The binder covered a surface of the DUF1667 domain-containing protein from Clostridia that comprised an exposed strand edge, a cysteine-bearing loop near the N-terminus and parts of the neighbouring helices. All structures and binding effects described here were computed, and none is an experimental finding.

Target sequence, possibly a single domain: MELICILCPRGCHLQAELRDGQVVVSGNSCPRGERYGQEELTHPVRTVTSSVYVANGKGKMLSVKTNRPVAKESIPMVLEALADLQVAAPIRVGDVILGDVAGTGADIVATRNVPIV

Starting binder: MKFIATKFPYHWEIIIFDYDTGKPVYGELVKEPEYSREDMRQVAINIMKNEGLSIDRVEELPPN

This is the structural model for those sequences.
Amino acid sequence: MELICILCPRGCHLQAELRDGQVVVSGNSCPRGERYGQEELTHPVRTVTSSVYVANGKGKMLSVKTNRPVAKESIPMVLEALADLQVAAPIRVGDVILGDVAGTGADIVATRNVPIV
Amino acid sequence: MKFIATKFPYHWEIIIFDYDTGKPVYGELVKEPEYSREDMRQVAINIMKNEGLSIDRVEELPPN
Repeated sequence: MELICILCPRGCHLQAELRDGQVVVSGNSCPRGERYGQEELTHPVRTVTSSVYVANGKGKMLSVKTNRPVAKESIPMVLEALADLQVAAPIRVGDVILGDVAGTGADIVATRNVPIV
Repeated sequence: MKFIATKFPYHWEIIIFDYDTGKPVYGELVKEPEYSREDMRQVAINIMKNEGLSIDRVEELPPN
């Protein structure tokens, strides 16, 4: 498996292989790249971020994230679930915007306060 | 591709959009608050490469 490490600007070109029941990673310049390659080969997950529209809020969009990591292959479905969502101010950091998003078991939570304008 | 990188006290949030449709196609939290905006542009490019997305045109949009 070939991949590019996304953890730092360096972008190391990694090779990750399953050998004798262990994941072997090469091409990393630091221990974080090795761990990234190991996880990406076995169970790739992401804390997904996006934005949603805010009706009558101070800004046009609210920054949001999943409240825990979800499977990388779930990202398109998570983003689709948020595509037409609107929320009303006021909003506080940590407010649940959408529960059990796309059936992942993760909730979408606000990462920014939005006051009433 | 277009992207937004938004700075928060303890992390960055990246959202990547299809250049032509403007639809989000990827988003990820980056737990590296010390990275500069230039660092985050390169991280966004690395993500695009890793995901097989085009890097022929990369436009950074203002943060939300």

The binder's third strand paired with the target's backbone at Thr47 and Thr49, while its helix lay across the target's Ile4, Ile6, Cys8 and Pro9. Each mutant carried two binder mutations and was compared with the parent sequence, the best design up to that point.

## Positions 7 and 32

The first mutant had isoleucine in place of Lys7, which made no steady contact, and aspartate in place of Glu32, which formed a salt bridge with the target's Arg32. One would expect it to bind far more weakly than the parent sequence. No reliable bound structure emerged, so contacts could not explain the result.

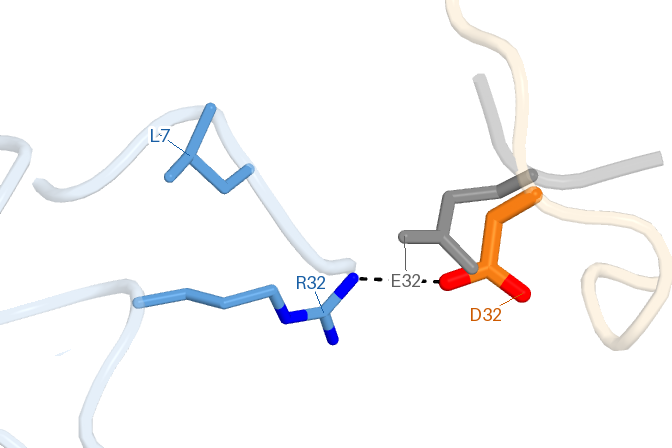
Aspartate in place of Glu32 near target Leu7 and Arg32, with the old side chain gray, the new one orange and target residues blue. Here and below, any dashes link polar atoms that lie close in one sampled model; the text goes by what most predictions agree on, which may be fewer bonds.

## Positions 13 and 50

Alanine was put in place of Glu13, which touched target Thr49 and hydrogen-bonded to Thr111, and arginine in place of Asn50, which lay against target Ile4 and Ile6 and bonded to Tyr36 and the Ile4 backbone. Predicted binding decreased. Alanine only grazed Thr49, while arginine lost Ile4 and brought its positive charge near the target's Arg46. Lost hydrogen bonds and repulsion may both have contributed.

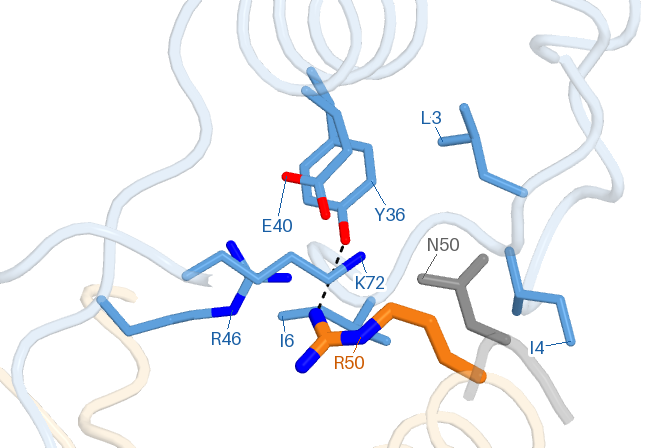
Arginine in place of Asn50, with target Ile4, Ile6, Tyr36 and Arg46.

## Positions 8 and 29

This mutant carried leucine in place of Phe8, which rested on target Thr111 and Arg112, and tryptophan in place of Leu29, which touched target Thr47 and Lys65. It was evaluated as a much weaker predicted binder. Tryptophan kept the old contacts, but leucine scarcely reached Thr111, suggesting a cost to shrinking Phe8.

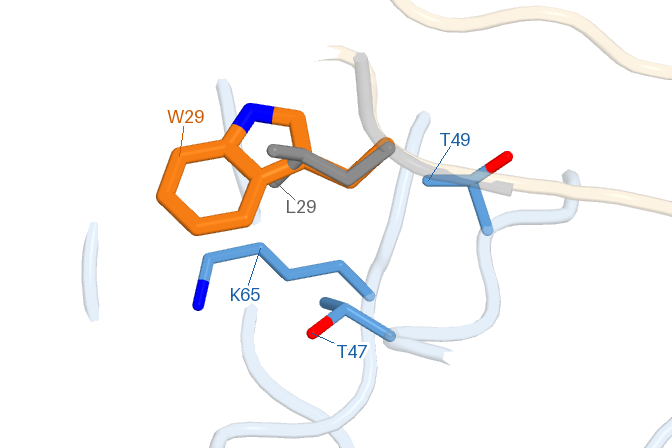
Tryptophan in place of Leu29, with target Thr47, Thr49 and Lys65.

## Positions 28 and 43

Asparagine was introduced in place of Glu28, a salt-bridge partner of target Arg46, and lysine in place of Val43, which sat against target Cys8 and Pro9. The resulting interface was predicted to bind worse. The salt bridge disappeared, as did the bond from binder Asn46 to the target's Cys8 backbone. Both new residues found backbone hydrogen bonds, which apparently did not compensate.

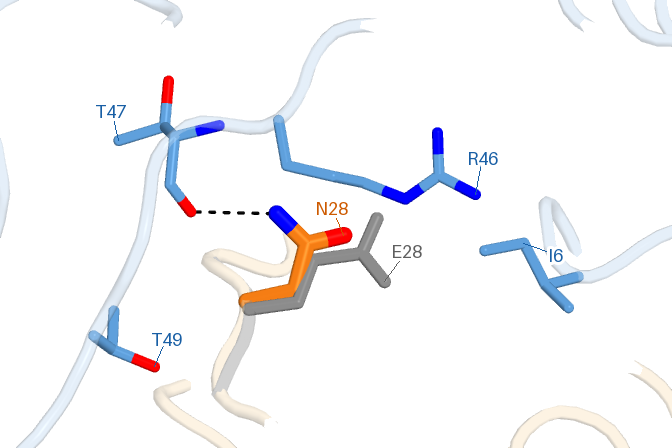
Asparagine in place of Glu28, with target Arg46, Thr47 and Thr49.

## Positions 15 and 26

Here tryptophan stood in place of Ile15, which touched target Ser50, and arginine in place of Tyr26, which bonded to target Arg46 and lay against Ile75. Far looser binding would be expected of this mutant. Its placement on the target was uncertain, so crowding by tryptophan and repulsion between the arginines remained conjectures.

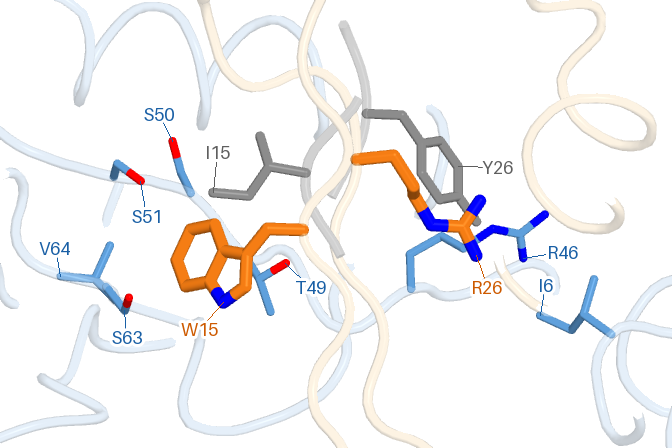
Tryptophan in place of Ile15 and arginine in place of Tyr26, with target Arg46, Ser50 and Ser51.

## Positions 29 and 46

The mutations were histidine in place of Leu29, the neighbour of target Thr47 and Lys65, and phenylalanine in place of Asn46, which bonded to the target backbone at Cys8 and Pro9. The computed change in binding was a large decrease. Histidine lost Lys65, and phenylalanine spread over target Pro9, Arg10 and Gly11 without hydrogen bonding. The loop's exposed backbone may need a polar partner.

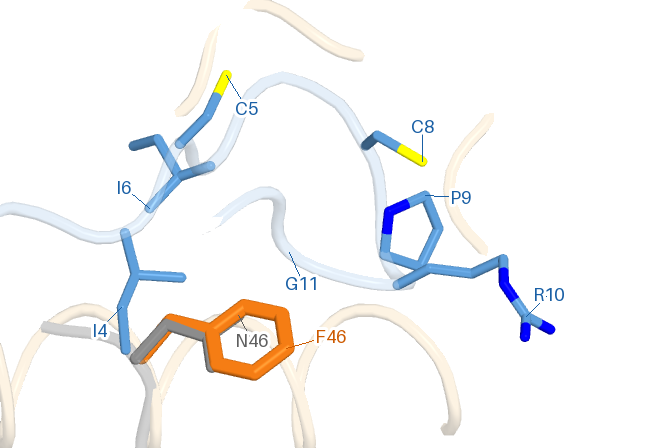
Phenylalanine in place of Asn46, with target Ile4 and Cys8 to Gly11.

## Positions 35 and 42

Methionine was used in place of both Tyr35 and Gln42. Each had touched target Pro9, and the tyrosine also met Cys8 and bonded to Arg32 and the Leu7 backbone. On evaluation, predicted binding was weaker than for the parent sequence. Both methionines still reached Pro9, but the tyrosine's hydrogen bonds were gone. A flexible chain may cover proline less well than a flat ring.

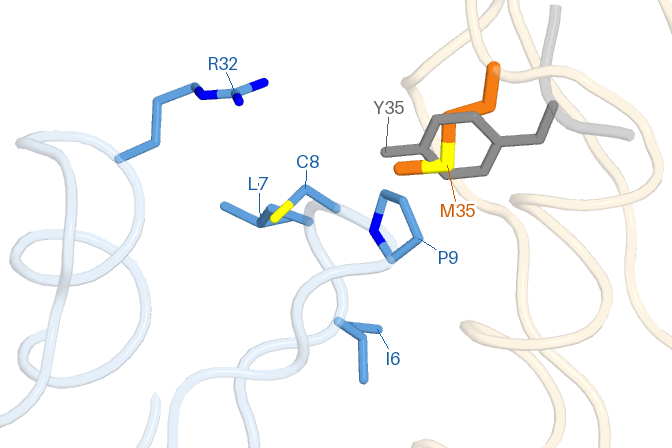
Methionine in place of Tyr35, with target Leu7, Cys8, Pro9 and Arg32.

## Positions 8 and 13

This mutant had threonine in place of Phe8 and lysine in place of Glu13, both of which had contacted target Thr111. Its modelled interface bound far worse. Threonine made no lasting contact, lysine turned to target Ser63, and binder residues 14 and 28 lost their backbone bonds to target Thr49. Uncovering Thr111 may have loosened the adjacent strand contacts.

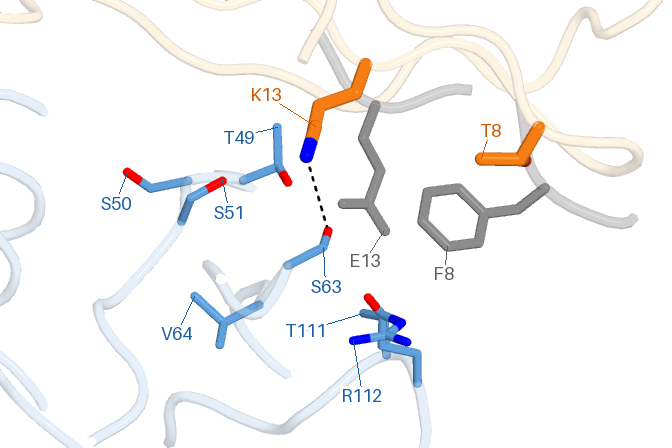
Lysine in place of Glu13 and threonine in place of Phe8, with target Thr49, Ser63, Thr111 and Arg112.

## Positions 27 and 39

Alanine was put in place of Gly27, whose backbone paired with target Thr49, and serine in place of Asp39, which touched target Pro9. One would expect a much weaker hold on the target. Serine kept its contact, but alanine met Thr49 without the backbone bond, suggesting that even a methyl group obstructed strand pairing.

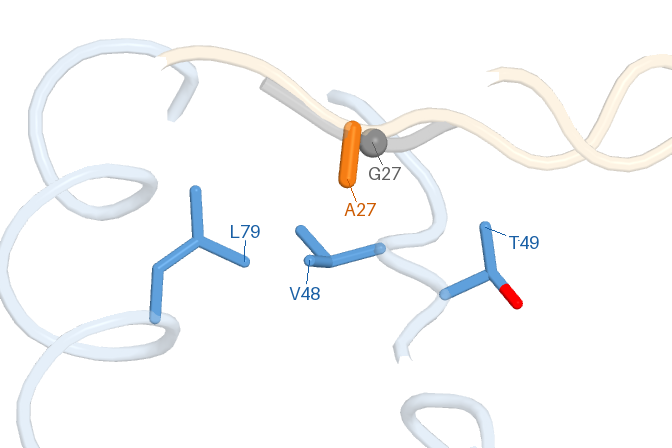
Alanine in place of Gly27, with target Val48, Thr49 and Leu79.

## Positions 32 and 43

Threonine was introduced in place of Glu32, the partner of target Arg32, and arginine in place of Val43, beside target Cys8 and Pro9. The prediction was a decline in binding. Threonine made no steady contact, arginine shifted to target Ile6, and binder Gly27 lost its backbone pairing. The long side chain probably fitted the valine's space poorly.

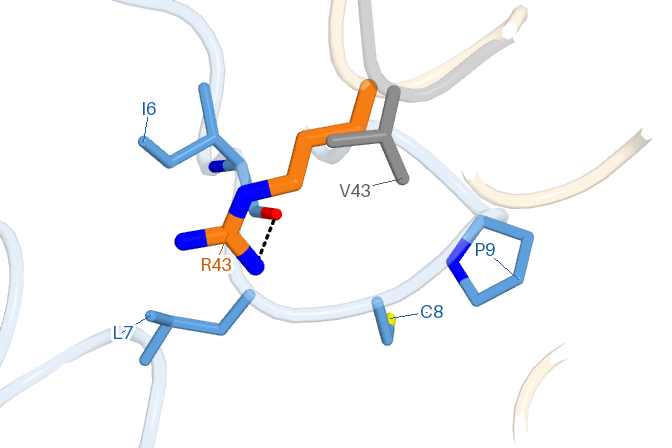
Arginine in place of Val43, with target Ile6 to Pro9.

## Positions 13 and 15

This mutant carried histidine in place of Glu13, which contacted target Thr49 and Thr111, and glutamine in place of Ile15, which touched target Ser50. It was predicted to bind about as strongly as the parent sequence, which was retained. Histidine touched both threonines but lost the Thr111 hydrogen bond, while glutamine gained one to target Ser51. The two effects may have cancelled.

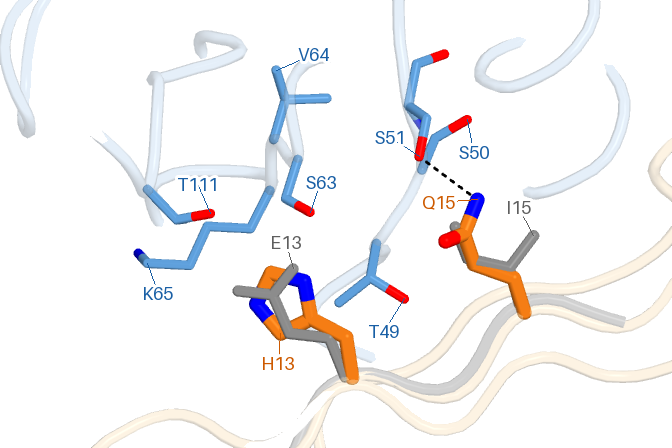
Histidine in place of Glu13 and glutamine in place of Ile15, with target Thr49, Ser50, Ser51 and Thr111.

## Positions 8 and 39

Tryptophan stood in place of Phe8, which covered target Thr111 and Arg112, and leucine in place of Asp39, next to target Pro9. For this mutant, the computed interface bound much less well. Leucine still touched Pro9, but tryptophan lost Arg112, so a larger ring seemed no substitute for phenylalanine.

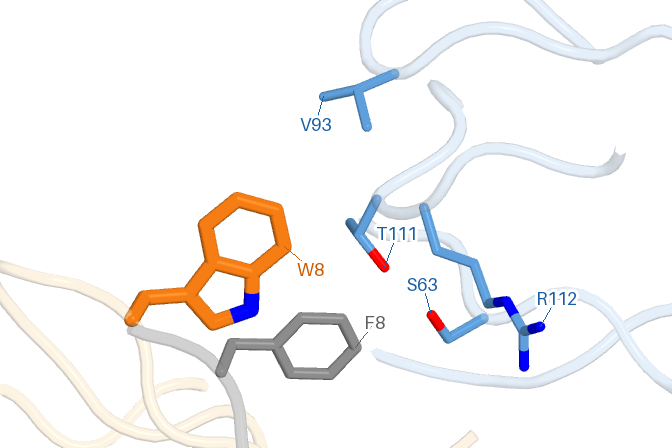
Tryptophan in place of Phe8, with target Thr111 and Arg112.

## Positions 28 and 43 again

The mutations were aspartate in place of Glu28, which lay along target Arg46, and phenylalanine in place of Val43, which met target Cys8 and Pro9. Considerably weaker binding would be expected. Aspartate kept the salt bridge but no longer packed against Arg46, phenylalanine moved to target Ile6 and Leu7, and binder Gly27 lost its pairing. Side-chain size appeared to matter even with charge preserved.

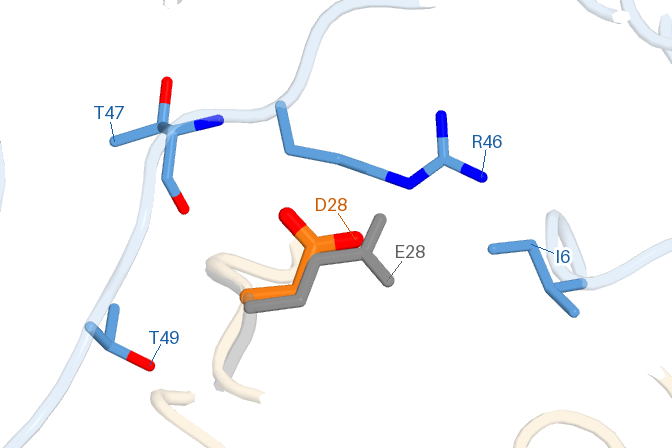
Aspartate in place of Glu28, with target Arg46, Thr47 and Thr49.

## Positions 32 and 35

Methionine was put in place of Glu32 and phenylalanine in place of Tyr35, both of which had made polar contacts with target Arg32. Predicted binding increased, and this mutant became the parent sequence. Methionine only brushed Arg32, while phenylalanine stayed on target Cys8 and Pro9 without the tyrosine's hydrogen bonds. The contacts did not explain the gain, although burying fewer polar groups may have helped.

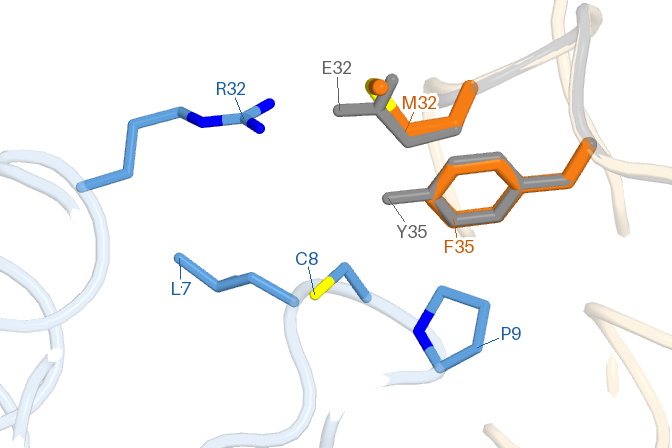
Phenylalanine in place of Tyr35 and methionine in place of Glu32, with target Cys8, Pro9 and Arg32.

## Positions 15 and 28

Glutamine was used in place of both Ile15, against target Ser50, and Glu28, salt-bridged to target Arg46. The mutant was evaluated as a stronger predicted binder than the new parent sequence, and both mutations were carried forward. Gln15 bonded to the side chain and backbone of target Ser51. Gln28 still lay along Arg46, now hydrogen-bonding to it, while binder Glu51 took up a salt bridge there. The added polar contacts plausibly accounted for the gain, though neither mutation was isolated.

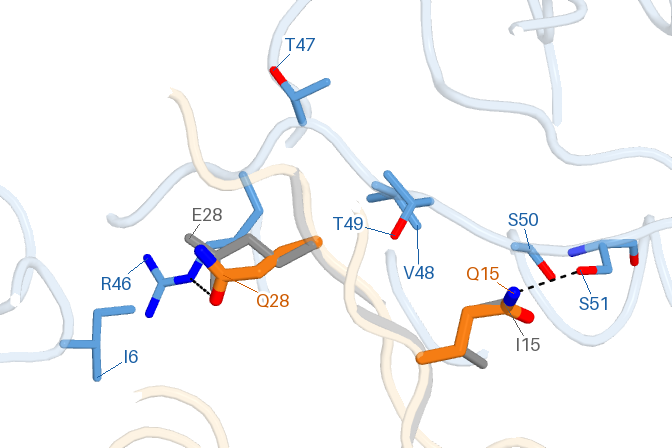
Glutamine in place of Glu28 and Ile15, with target Arg46, Thr49, Ser50 and Ser51.

## Positions 8 and 39 again

This mutant had methionine in place of Phe8, on target Thr111 and Arg112, and arginine in place of Asp39, on target Pro9. Its interface was predicted to bind far worse than that of the parent sequence. Both new residues kept their partners, but binder Val43 lost target Cys8 and Pro9, and binder Leu29 lost target Lys65. The binder may have shifted, though the responsible mutation was unclear.

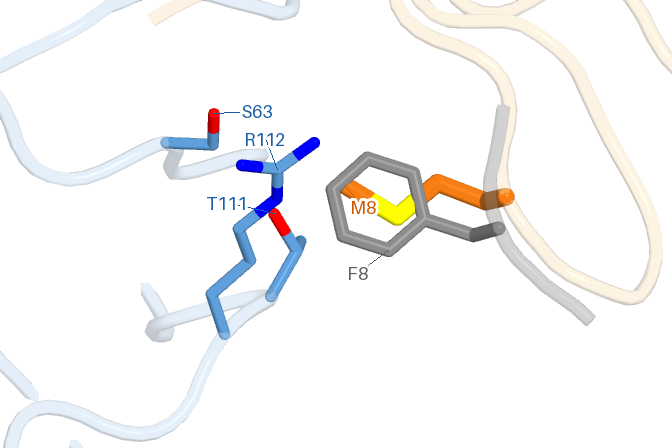
Methionine in place of Phe8, with target Ser63, Thr111 and Arg112.

## Requirements of the target surface

The best design combined Gln15, Gln28, Met32 and Phe35. It had a confidently modelled interface and was predicted to bind far better than the starting binder.

Final binder: MKFIATKFPYHWEIQIFDYDTGKPVYGQLVKMPEFSREDMRQVAINIMKNEGLSIDRVEELPPN

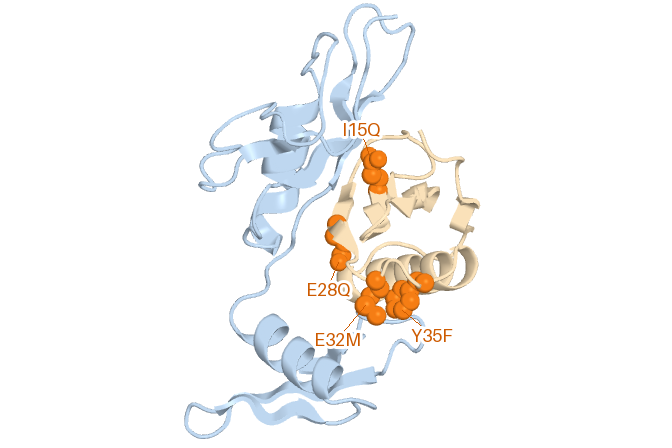
The final complex, with the target pale blue, the binder pale orange and the side chains that differ from the start as orange spheres.

Because mutations came in pairs, preferences at single positions remained inferences. Along the target's Thr47 and Thr49, the predictions favored close backbone pairing through binder Gly27 and Leu29, flanked by glutamines long enough to reach target Ser51 and Arg46. On the target's Cys8 and Pro9 loop, they favored a ring at binder position 35 and a compact valine at 43, with Asn46 and Asn50 bonding to the target's backbone. Near target Thr111, they favored binder Phe8 and a residue at 13 that still touched that threonine. A salt bridge to target Arg32 appeared dispensable.

The predictions disfavored every mutant that replaced binder Phe8, Leu29 or Asp39, added a side chain at 27, shortened residue 28, enlarged residue 43 or placed a positive charge near the target's Arg46.